# A nanobody against an EF-hand protein from Didymodactylos carnosus

The target is an EF-hand domain-containing protein from Didymodactylos carnosus.

Target sequence: MGVSGEVSQSEMLEINRSFREFDQDKNGYITRDEVKECLKKANVRALDAIVDHTLKEMDHSGDGRVSYAEYLKFMTAVYLGEHSDLKRQ

Starting nanobody, numbered sequentially along the chain: QVQLQESGGGLVQAGGSLRLSCAASGSIFRINSMGWYRQAPGKEREQVAGITRGGSTYYADSVKGRFTISRDNDTVYLQMNSLKPEDTAVYYCAAVATVPPFPHLKNEYWGQGTQVTVSS

A model of the two together, with the target as the first chain:
């Protein structure tokens, strides 16, 4: 039996919130343009290559956009693999 | 951007207690770690306490046993007991945040600071 890929309820709420922020048209998909617009509004500078690479990793269907199911799968792996990092400033 | 709103500072006599609070907000950001730093006049800023999402804590030796950090979602608290004049400083809330699809896009955010003054 493999280890379940479950996130906490709090983490699920975070994943859902971020998807809703990126999915501006509320059509159940996020696109490159939607992500770039959200990053711009949040004053986050990211190279196009980084954004494109990350979206390509999510987009298992290859249709040029990321569904909620694809996003959830990707973010579940991120949260389960992530160790919180206490950093000195 | 992540916004950090601090409260709870003030003037207290030695041996007294204060509780600092800091709420973080930012719609696309995930708040990974939060903590408190302090800076007294003429000194370098130093980390006082930190807490991860999983509840792991850090304390500077100078405050260990007297200060307690705790966290409720994206709000962090610092309970400061047995305060000493040398604890006098501006206390800053800090957070490390990521944008969830892009965990390599880490940013550090700071509050405006709240003055804590401990009189002898």
């Amino acid at each position: 039996m493999g280890v379940s890929g479950e996130v906490s309820q709090s983490e699920m709420l975070e994943i859902n919130r971020s998807f809703r922020e990126f999915d501006q048209d509320k059509n159940g998909y996020i696109t490159r343009d939607e992500v770039k617009e959200c990053l711009k509004k949040a004053n986050v500078r990211a190279l196009d290559a980084i954004v494109d690479h990350t979206l390509k990793e999510m987009d298992h269907s290859g249709d040029g956009r990321v569904s909620y199911a694809e996003y959830l799968k990707f973010m579940t792996a991120v949260y389960l693999g992530e160790h919180s990092d206490l950093k000195r400033q | 951007q992540v916004q950090l709103q601090e409260s709870g500072g003030g003037l207290v006599q030695a041996g007294g207690s204060l509780r600092l609070s800091c709420a973080a907000s930012g719609s696309i950001f995930r708040i990974n770690s939060m903590g408190w730093y302090r800076q007294a006049p003429g000194k370098e800023r130093e980390q006082v306490a930190g807490i991860t999402r999983g509840g792991s804590t850090y304390y500077a030796d100078s405050v260990k046993g007297r200060f307690t950090i705790s966290r409720d979602n994206d709000t962090v608290y610092l309970q400061m007991n047995s305060l000493k004049p040398e604890d006098t400083a501006v206390y800053y809330c800090a957070a490390v945040a990521t944008v969830p699809p892009f965990p390599h896009l880490k940013n550090e955010y700071w509050g405006q600071g709240t003055q804590v003054t401990v009189s002898s």

Every structure and outcome here reflects a computed prediction of the interface, not an experimental measurement.

## Peripheral positions in CDR3 and CDR2

Trial 1 makes the mutation H104G in CDR3 and is predicted to be beneficial. The histidine rests against I50 on a target helix, whereas glycine makes no lasting contact. That loss does not explain the gain, though glycine's backbone freedom may help the loop settle. H104G becomes part of the parent sequence, the best design so far, on which each new trial builds.

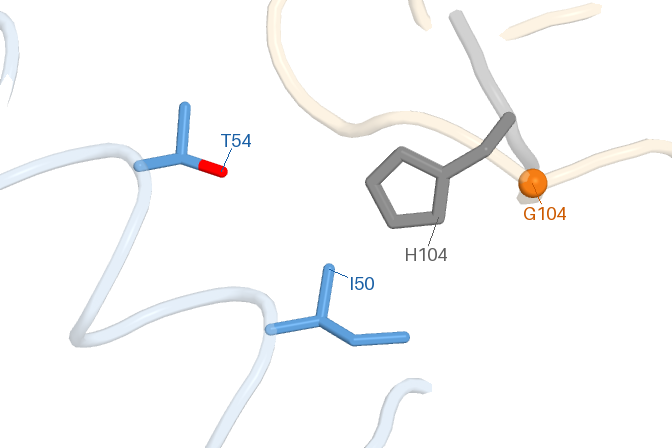
H104G beside target I50 and T54, with the old side chain in gray, the new residue in orange and target residues in blue. Here and below, any dashes link polar atoms that lie close in one sampled model; some don't hold up in repeat predictions, and the text doesn't count them.

In trial 2, G54F in CDR2 is predicted to be neutral. The glycine only grazes target L86, and the phenylalanine finds no steady partner. An aromatic ring presumably offers little without a surface to cover, and the parent sequence keeps its glycine.

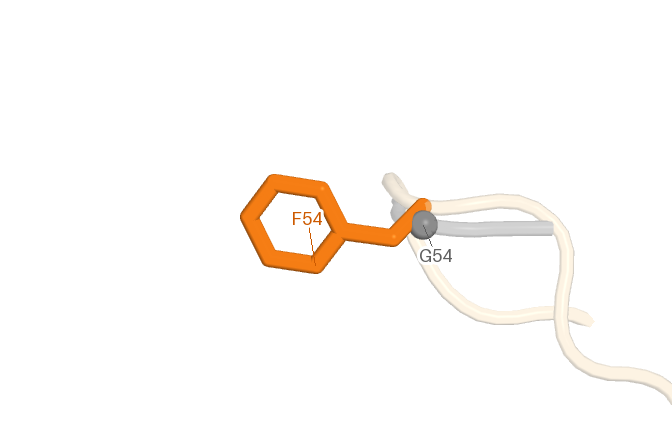
G54F, with the earlier binder overlaid on the new pose and no target residue near enough to draw.

## CDR1 and the tip of CDR3

Trial 3 introduces I28S in CDR1, which is expected to reduce affinity greatly. The isoleucine lies against target E21, F22 and C38, and with serine the nanobody has no reliably predicted placement. A short hydroxyl side chain probably cannot replace a branched hydrocarbon against the target's aromatic ring and cysteine. Isoleucine stays.

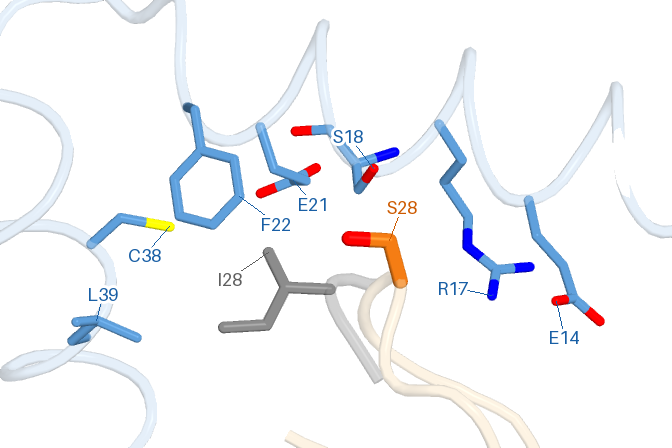
I28S overlaid on the earlier pose, near target S18, E21, F22 and C38.

Trial 4 combines P101E and L105F in CDR3 and scores far below the parent sequence. Binder P101 normally meets target M75, and binder L105 meets target A46, but the variant's position is uncertain. A carboxylate may be costly in nonpolar surroundings, and phenylalanine may fit poorly in the leucine's place. The effects cannot be separated, and neither mutation is kept.

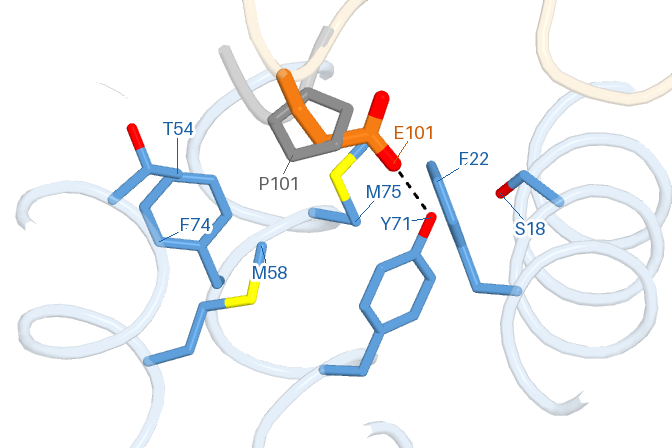
P101E among target F22, M58, Y71, F74 and M75.

Trial 5, pairing N32V in CDR1 with P100T in CDR3, is predicted to be deleterious. The asparagine just brushes target E82, while the proline sits against target M75 and Y79. No dependable pose emerges for the variant, which is set aside. Threonine's hydroxyl may suit that largely nonpolar patch poorly, although valine beside an acidic residue could also be responsible.

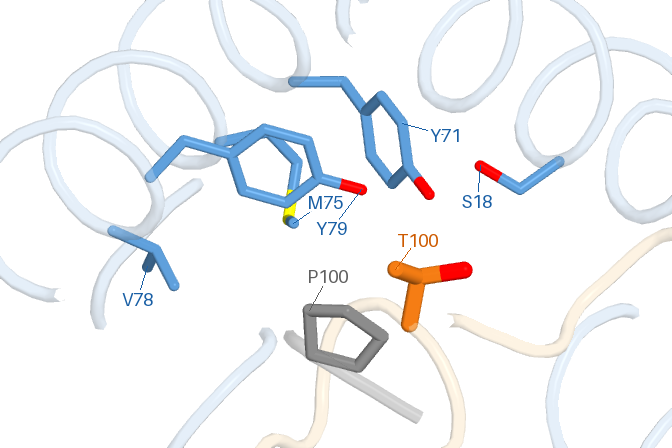
P100T near target S18, M75, V78 and Y79.

With P100R and P103L in CDR3, the trial 6 variant is predicted to bind much more weakly. In the parent sequence, binder P100 covers target M75 and Y79, and binder P103 lightly touches target I50 and T54. The variant cannot be placed with confidence and is dropped. A long, charged side chain may be unwelcome here, and replacing both prolines may also loosen the loop.

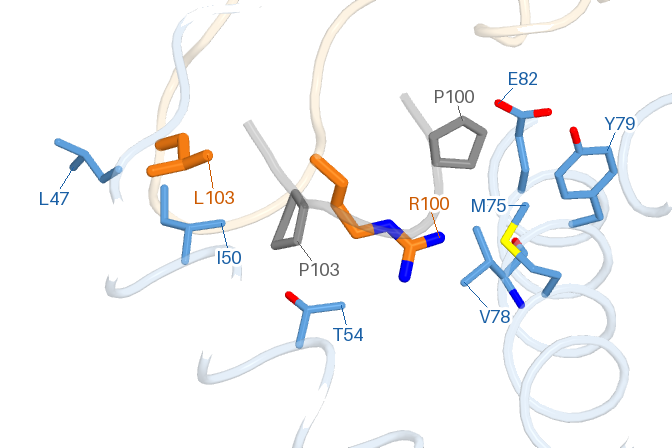
P100R and P103L overlaid on the earlier pose, with target I50, T54, M75 and Y79.

Trial 7 joins R30M in CDR1 to P101G in CDR3 and is predicted to be very harmful. The arginine forms salt bridges with target E11, E14 and E82 and leans on target Y79, while the proline contacts target M75. Methionine removes the charge, and glycine removes the ring's surface and rigidity. With no trustworthy pose to inspect, either could be the cause, and both are discarded.

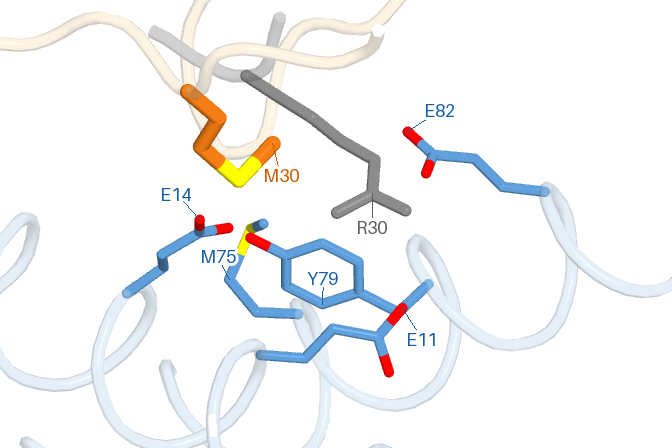
R30M beside target E11, E14, Y79 and E82.

In trial 8, P100I and Y109D in CDR3 are expected to enhance affinity greatly. Isoleucine keeps the proline's contact with target M75 and exchanges target Y79 for S18. Binder position 109 has no steady contact as either tyrosine or aspartate. Elsewhere, binder P103 gains target V78, while packing is lost between binder R30 and target E82 and between binder L105 and target A46. A branched aliphatic residue plausibly seats the loop better, but an indirect contribution from Y109D cannot be excluded. Both mutations enter the parent sequence.

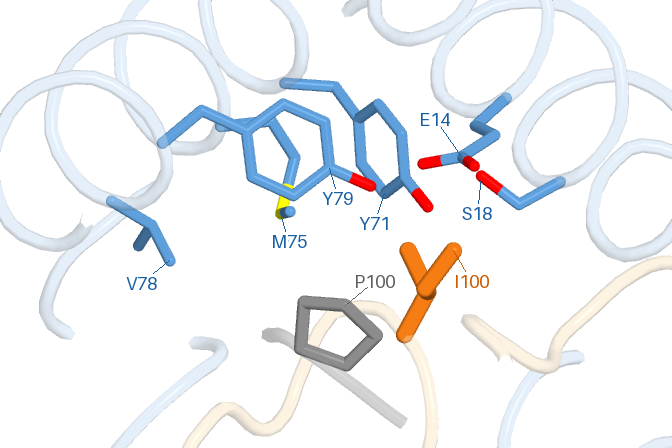
P100I among target S18, Y71, M75, V78 and Y79.

## The charged surface facing CDR1, and nearby CDR3 contacts

Trial 9 makes R30H in CDR1 and V99I in CDR3, and scores below the parent sequence. The nanobody adopts a different pose, in which the arginine's salt bridges give way to a glancing contact between histidine and target D85. Where valine sat against target V44, isoleucine only skims target L39 and V44. Either mutation could drive the rearrangement, and the pair is not retained.

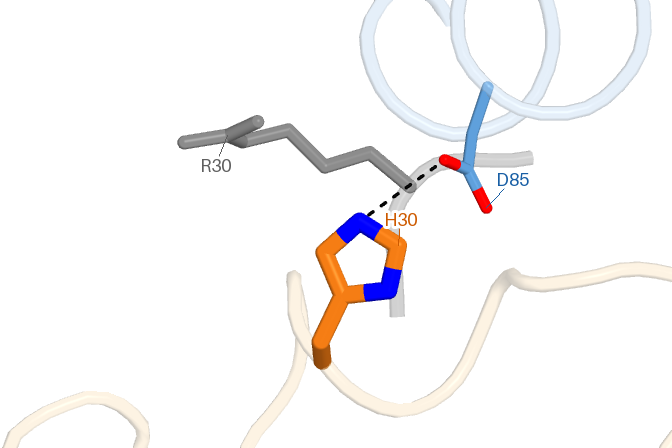
R30H and target D85, with the earlier binder overlaid on the new pose.

Trial 10 changes CDR1 with S27A and R30G, a pair predicted to be strongly deleterious. The serine lies against target R17 and E21, with a backbone hydrogen bond to the former, and the arginine engages the target's glutamate cluster. The variant has no well-defined pose and is rejected. Trimming both side chains may leave CDR1 too mobile and with too little polar contact.

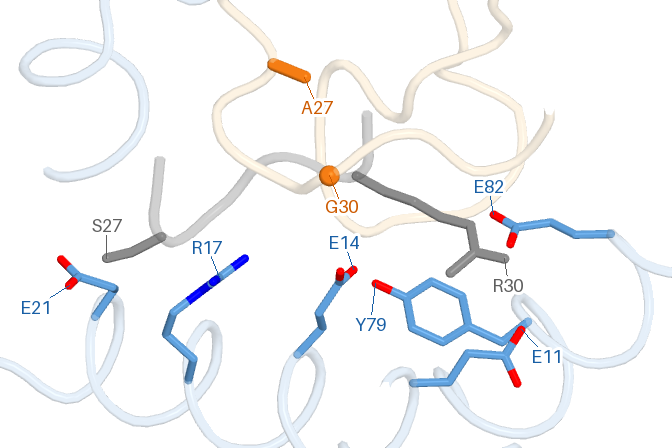
S27A and R30G with target E11, E14, R17, E21 and E82.

Trial 11 tests S27Q alone, which is expected to reduce affinity. The pose changes, and glutamine keeps neither the backbone hydrogen bond to target R17 nor the packing against target R17 and E21. Since both side chains are polar, the extra length is a likely difficulty. Serine remains.

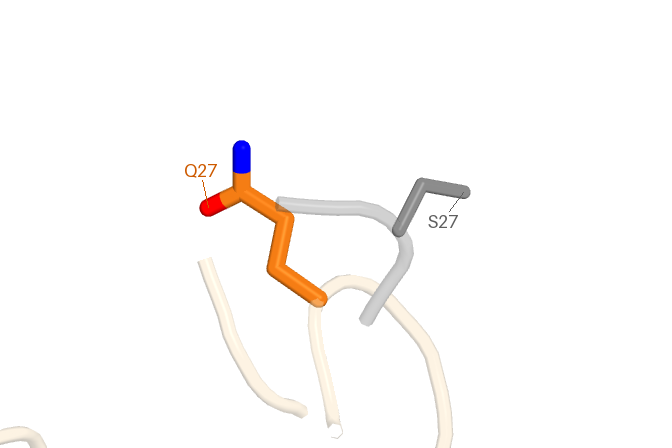
S27Q, with the earlier binder overlaid on the new pose and no target residue within drawing range.

In trial 12, R30S in CDR1 and F102Q in CDR3 score far below the parent sequence. The phenylalanine normally nestles among target V35, L39, V51 and T54, a mostly hydrophobic helical surface that a polar amide would probably cover poorly. Serine also gives up the arginine's charge, however, and the variant has no reliable placement, so the loss cannot be assigned to F102Q alone. Neither is carried forward.

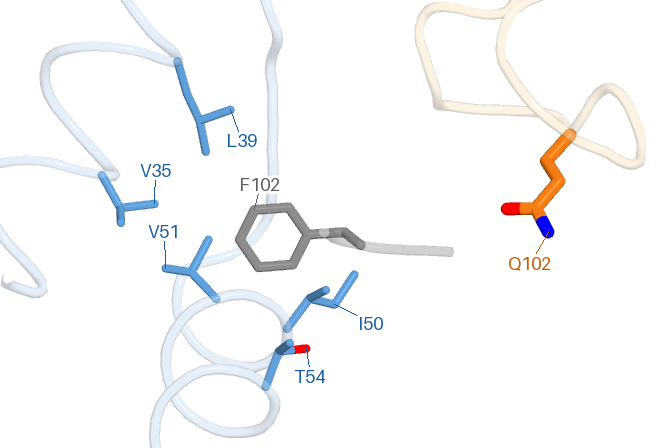
F102Q overlaid on the earlier pose, among target V35, L39, V51 and T54.

The trial 13 variant, carrying S27D and V99I, is predicted to bind more weakly. Aspartate preserves the backbone hydrogen bond to target R17 but brings a negative charge close to target E21. Isoleucine maintains the valine's contact with target V44, and binder L105 gains target I50. Charge repulsion is a reasonable explanation, though V99I is shared with trial 9 and may carry its own cost. The parent sequence is unchanged.

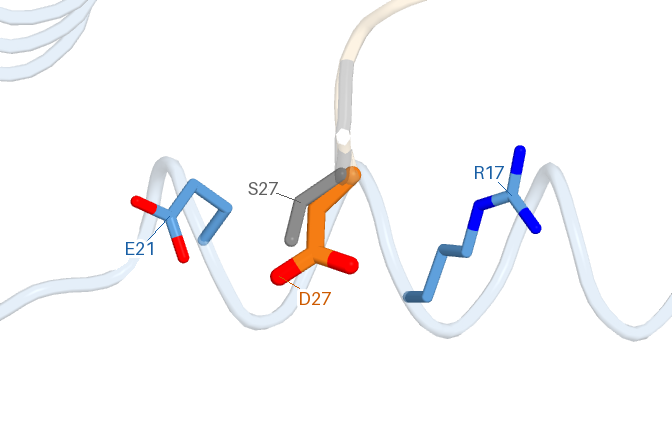
S27D beside target R17 and E21.

Trial 14 pairs R30H with N107L in CDR3 and is predicted to be helpful. Histidine hydrogen-bonds to and lies against target E14, replacing the arginine's salt bridges and its contact with target Y79. Leucine grazes target V44, much as asparagine grazed target N43 and V44. Binder I28 loses target A42, and binder framework residue D74 comes near the like-charged target E14.

These contacts do not readily explain the gain, but they show that the predictions can do without the arginine's salt bridges. The contrast with trial 9 suggests that the accompanying mutation matters, although R30H is never tested alone. Both mutations join the parent sequence.

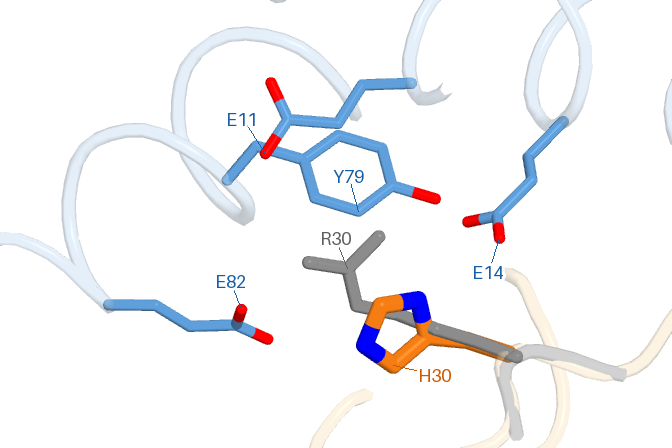
R30H with target E11, E14, Y79 and E82.

## CDR3 and the target loop around V44 and A46

Trial 15 introduces L105S and L107H in CDR3 and is expected to reduce affinity sharply. Binder L105 had rested on target A46, with binder L107 just reaching target V44, and neither polar replacement holds a contact. The pose shifts, breaking the backbone hydrogen bond from binder F29 to target R17 and separating binder I100 and P101 from target S18 and Y71, respectively. One or both leucines may help position the wider interface, and both stay.

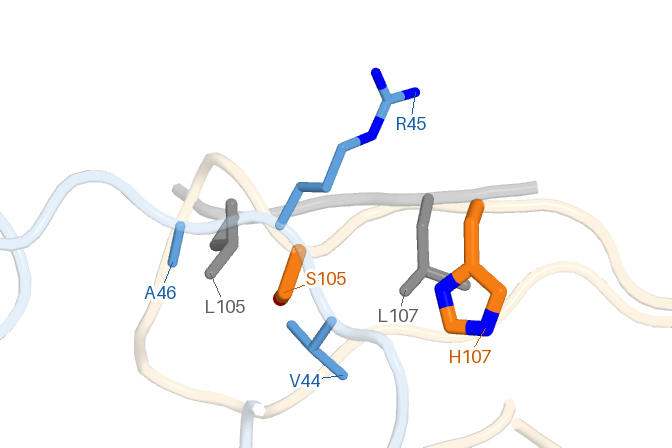
L105S and L107H near target V44, R45 and A46.

In trial 16, I100Y and L105F are predicted to be highly deleterious. Tyrosine keeps the isoleucine's contacts with target S18 and M75 and adds packing and hydrogen bonds with target E14 and Y79. Phenylalanine, like leucine, meets target A46. Meanwhile, binder I28 trades target S18 for A42, and binder H30 stops packing against target E14. The larger rings may disturb their neighbors by more than the new contacts repay, and neither is adopted.

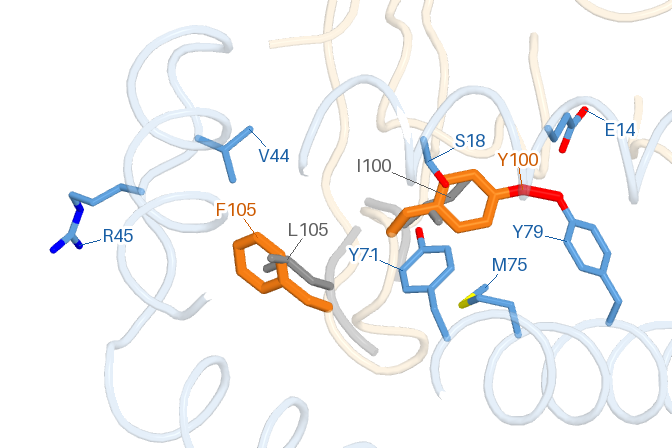
I100Y and L105F with target E14, S18, V44, M75 and Y79.

Trial 17 makes L105I and L107G and scores far below the parent sequence. Packing against target A46 gives way to faint contacts between isoleucine and target V44, A46 and I50, while glycine loses the light touch on target V44. Isoleucine branches closer to the backbone than leucine and may fit less well, or glycine may slacken the loop. Both leucines are retained.

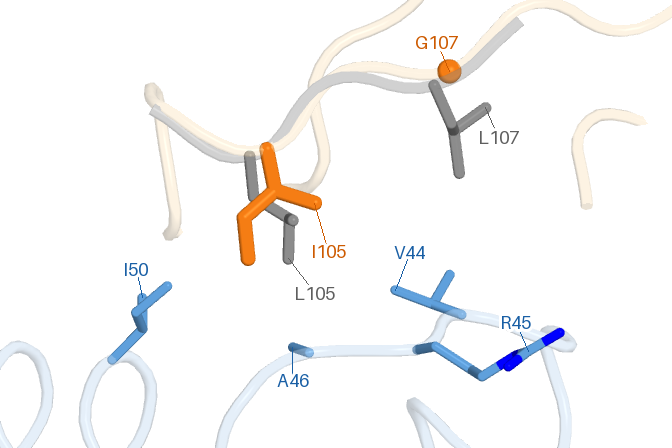
L105I and L107G beside target V44, R45, A46 and I50.

## The whole interface

The best design comes from trial 14 and carries R30H, P100I, H104G, N107L and Y109D. It scores far above the starting nanobody, and its interface is predicted with confidence.

Final sequence: QVQLQESGGGLVQAGGSLRLSCAASGSIFHINSMGWYRQAPGKEREQVAGITRGGSTYYADSVKGRFTISRDNDTVYLQMNSLKPEDTAVYYCAAVATVIPFPGLKLEDWGQGTQVTVSS

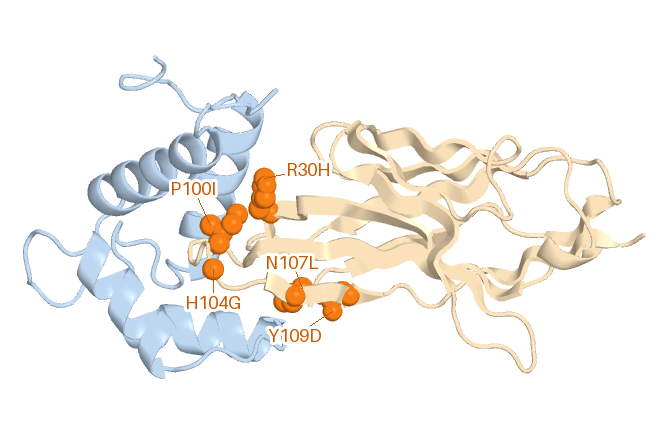
The final complex, with the target in pale blue, the binder in pale orange and side chains that differ from the start as orange spheres.

The predictions favor a nonpolar CDR3 tip set against the target's helices. Binder I100 meets target S18 and M75, and binder P101 fits among target F22, M58, Y71, F74 and M75. The ring of binder F102 covers target V35, L39, V51 and T54, while binder P103 meets target F74 and V78. Glycine is preferred to histidine at binder position 104. Along the target loop, binder F29 and V99 cover target V44, and leucine at binder position 105 rests on target A46.

In CDR1, the predictions favor a hydrophobic isoleucine at position 28 and a small, uncharged serine at 27. Histidine or arginine at binder position 30 supplies a polar partner for target E14, which also forms a salt bridge with binder R53 in CDR2.

They disfavor serine at binder position 28 and glutamine at 27. On the less certain evidence of paired mutations, they also disfavor an acid beside target E21, polar or charged residues at binder positions 100 to 102, aromatic bulk at 100 or 105, and replacing the leucines at 105 and 107. Overall, they favor side chains of fitting shape and polarity over those that merely add contacts.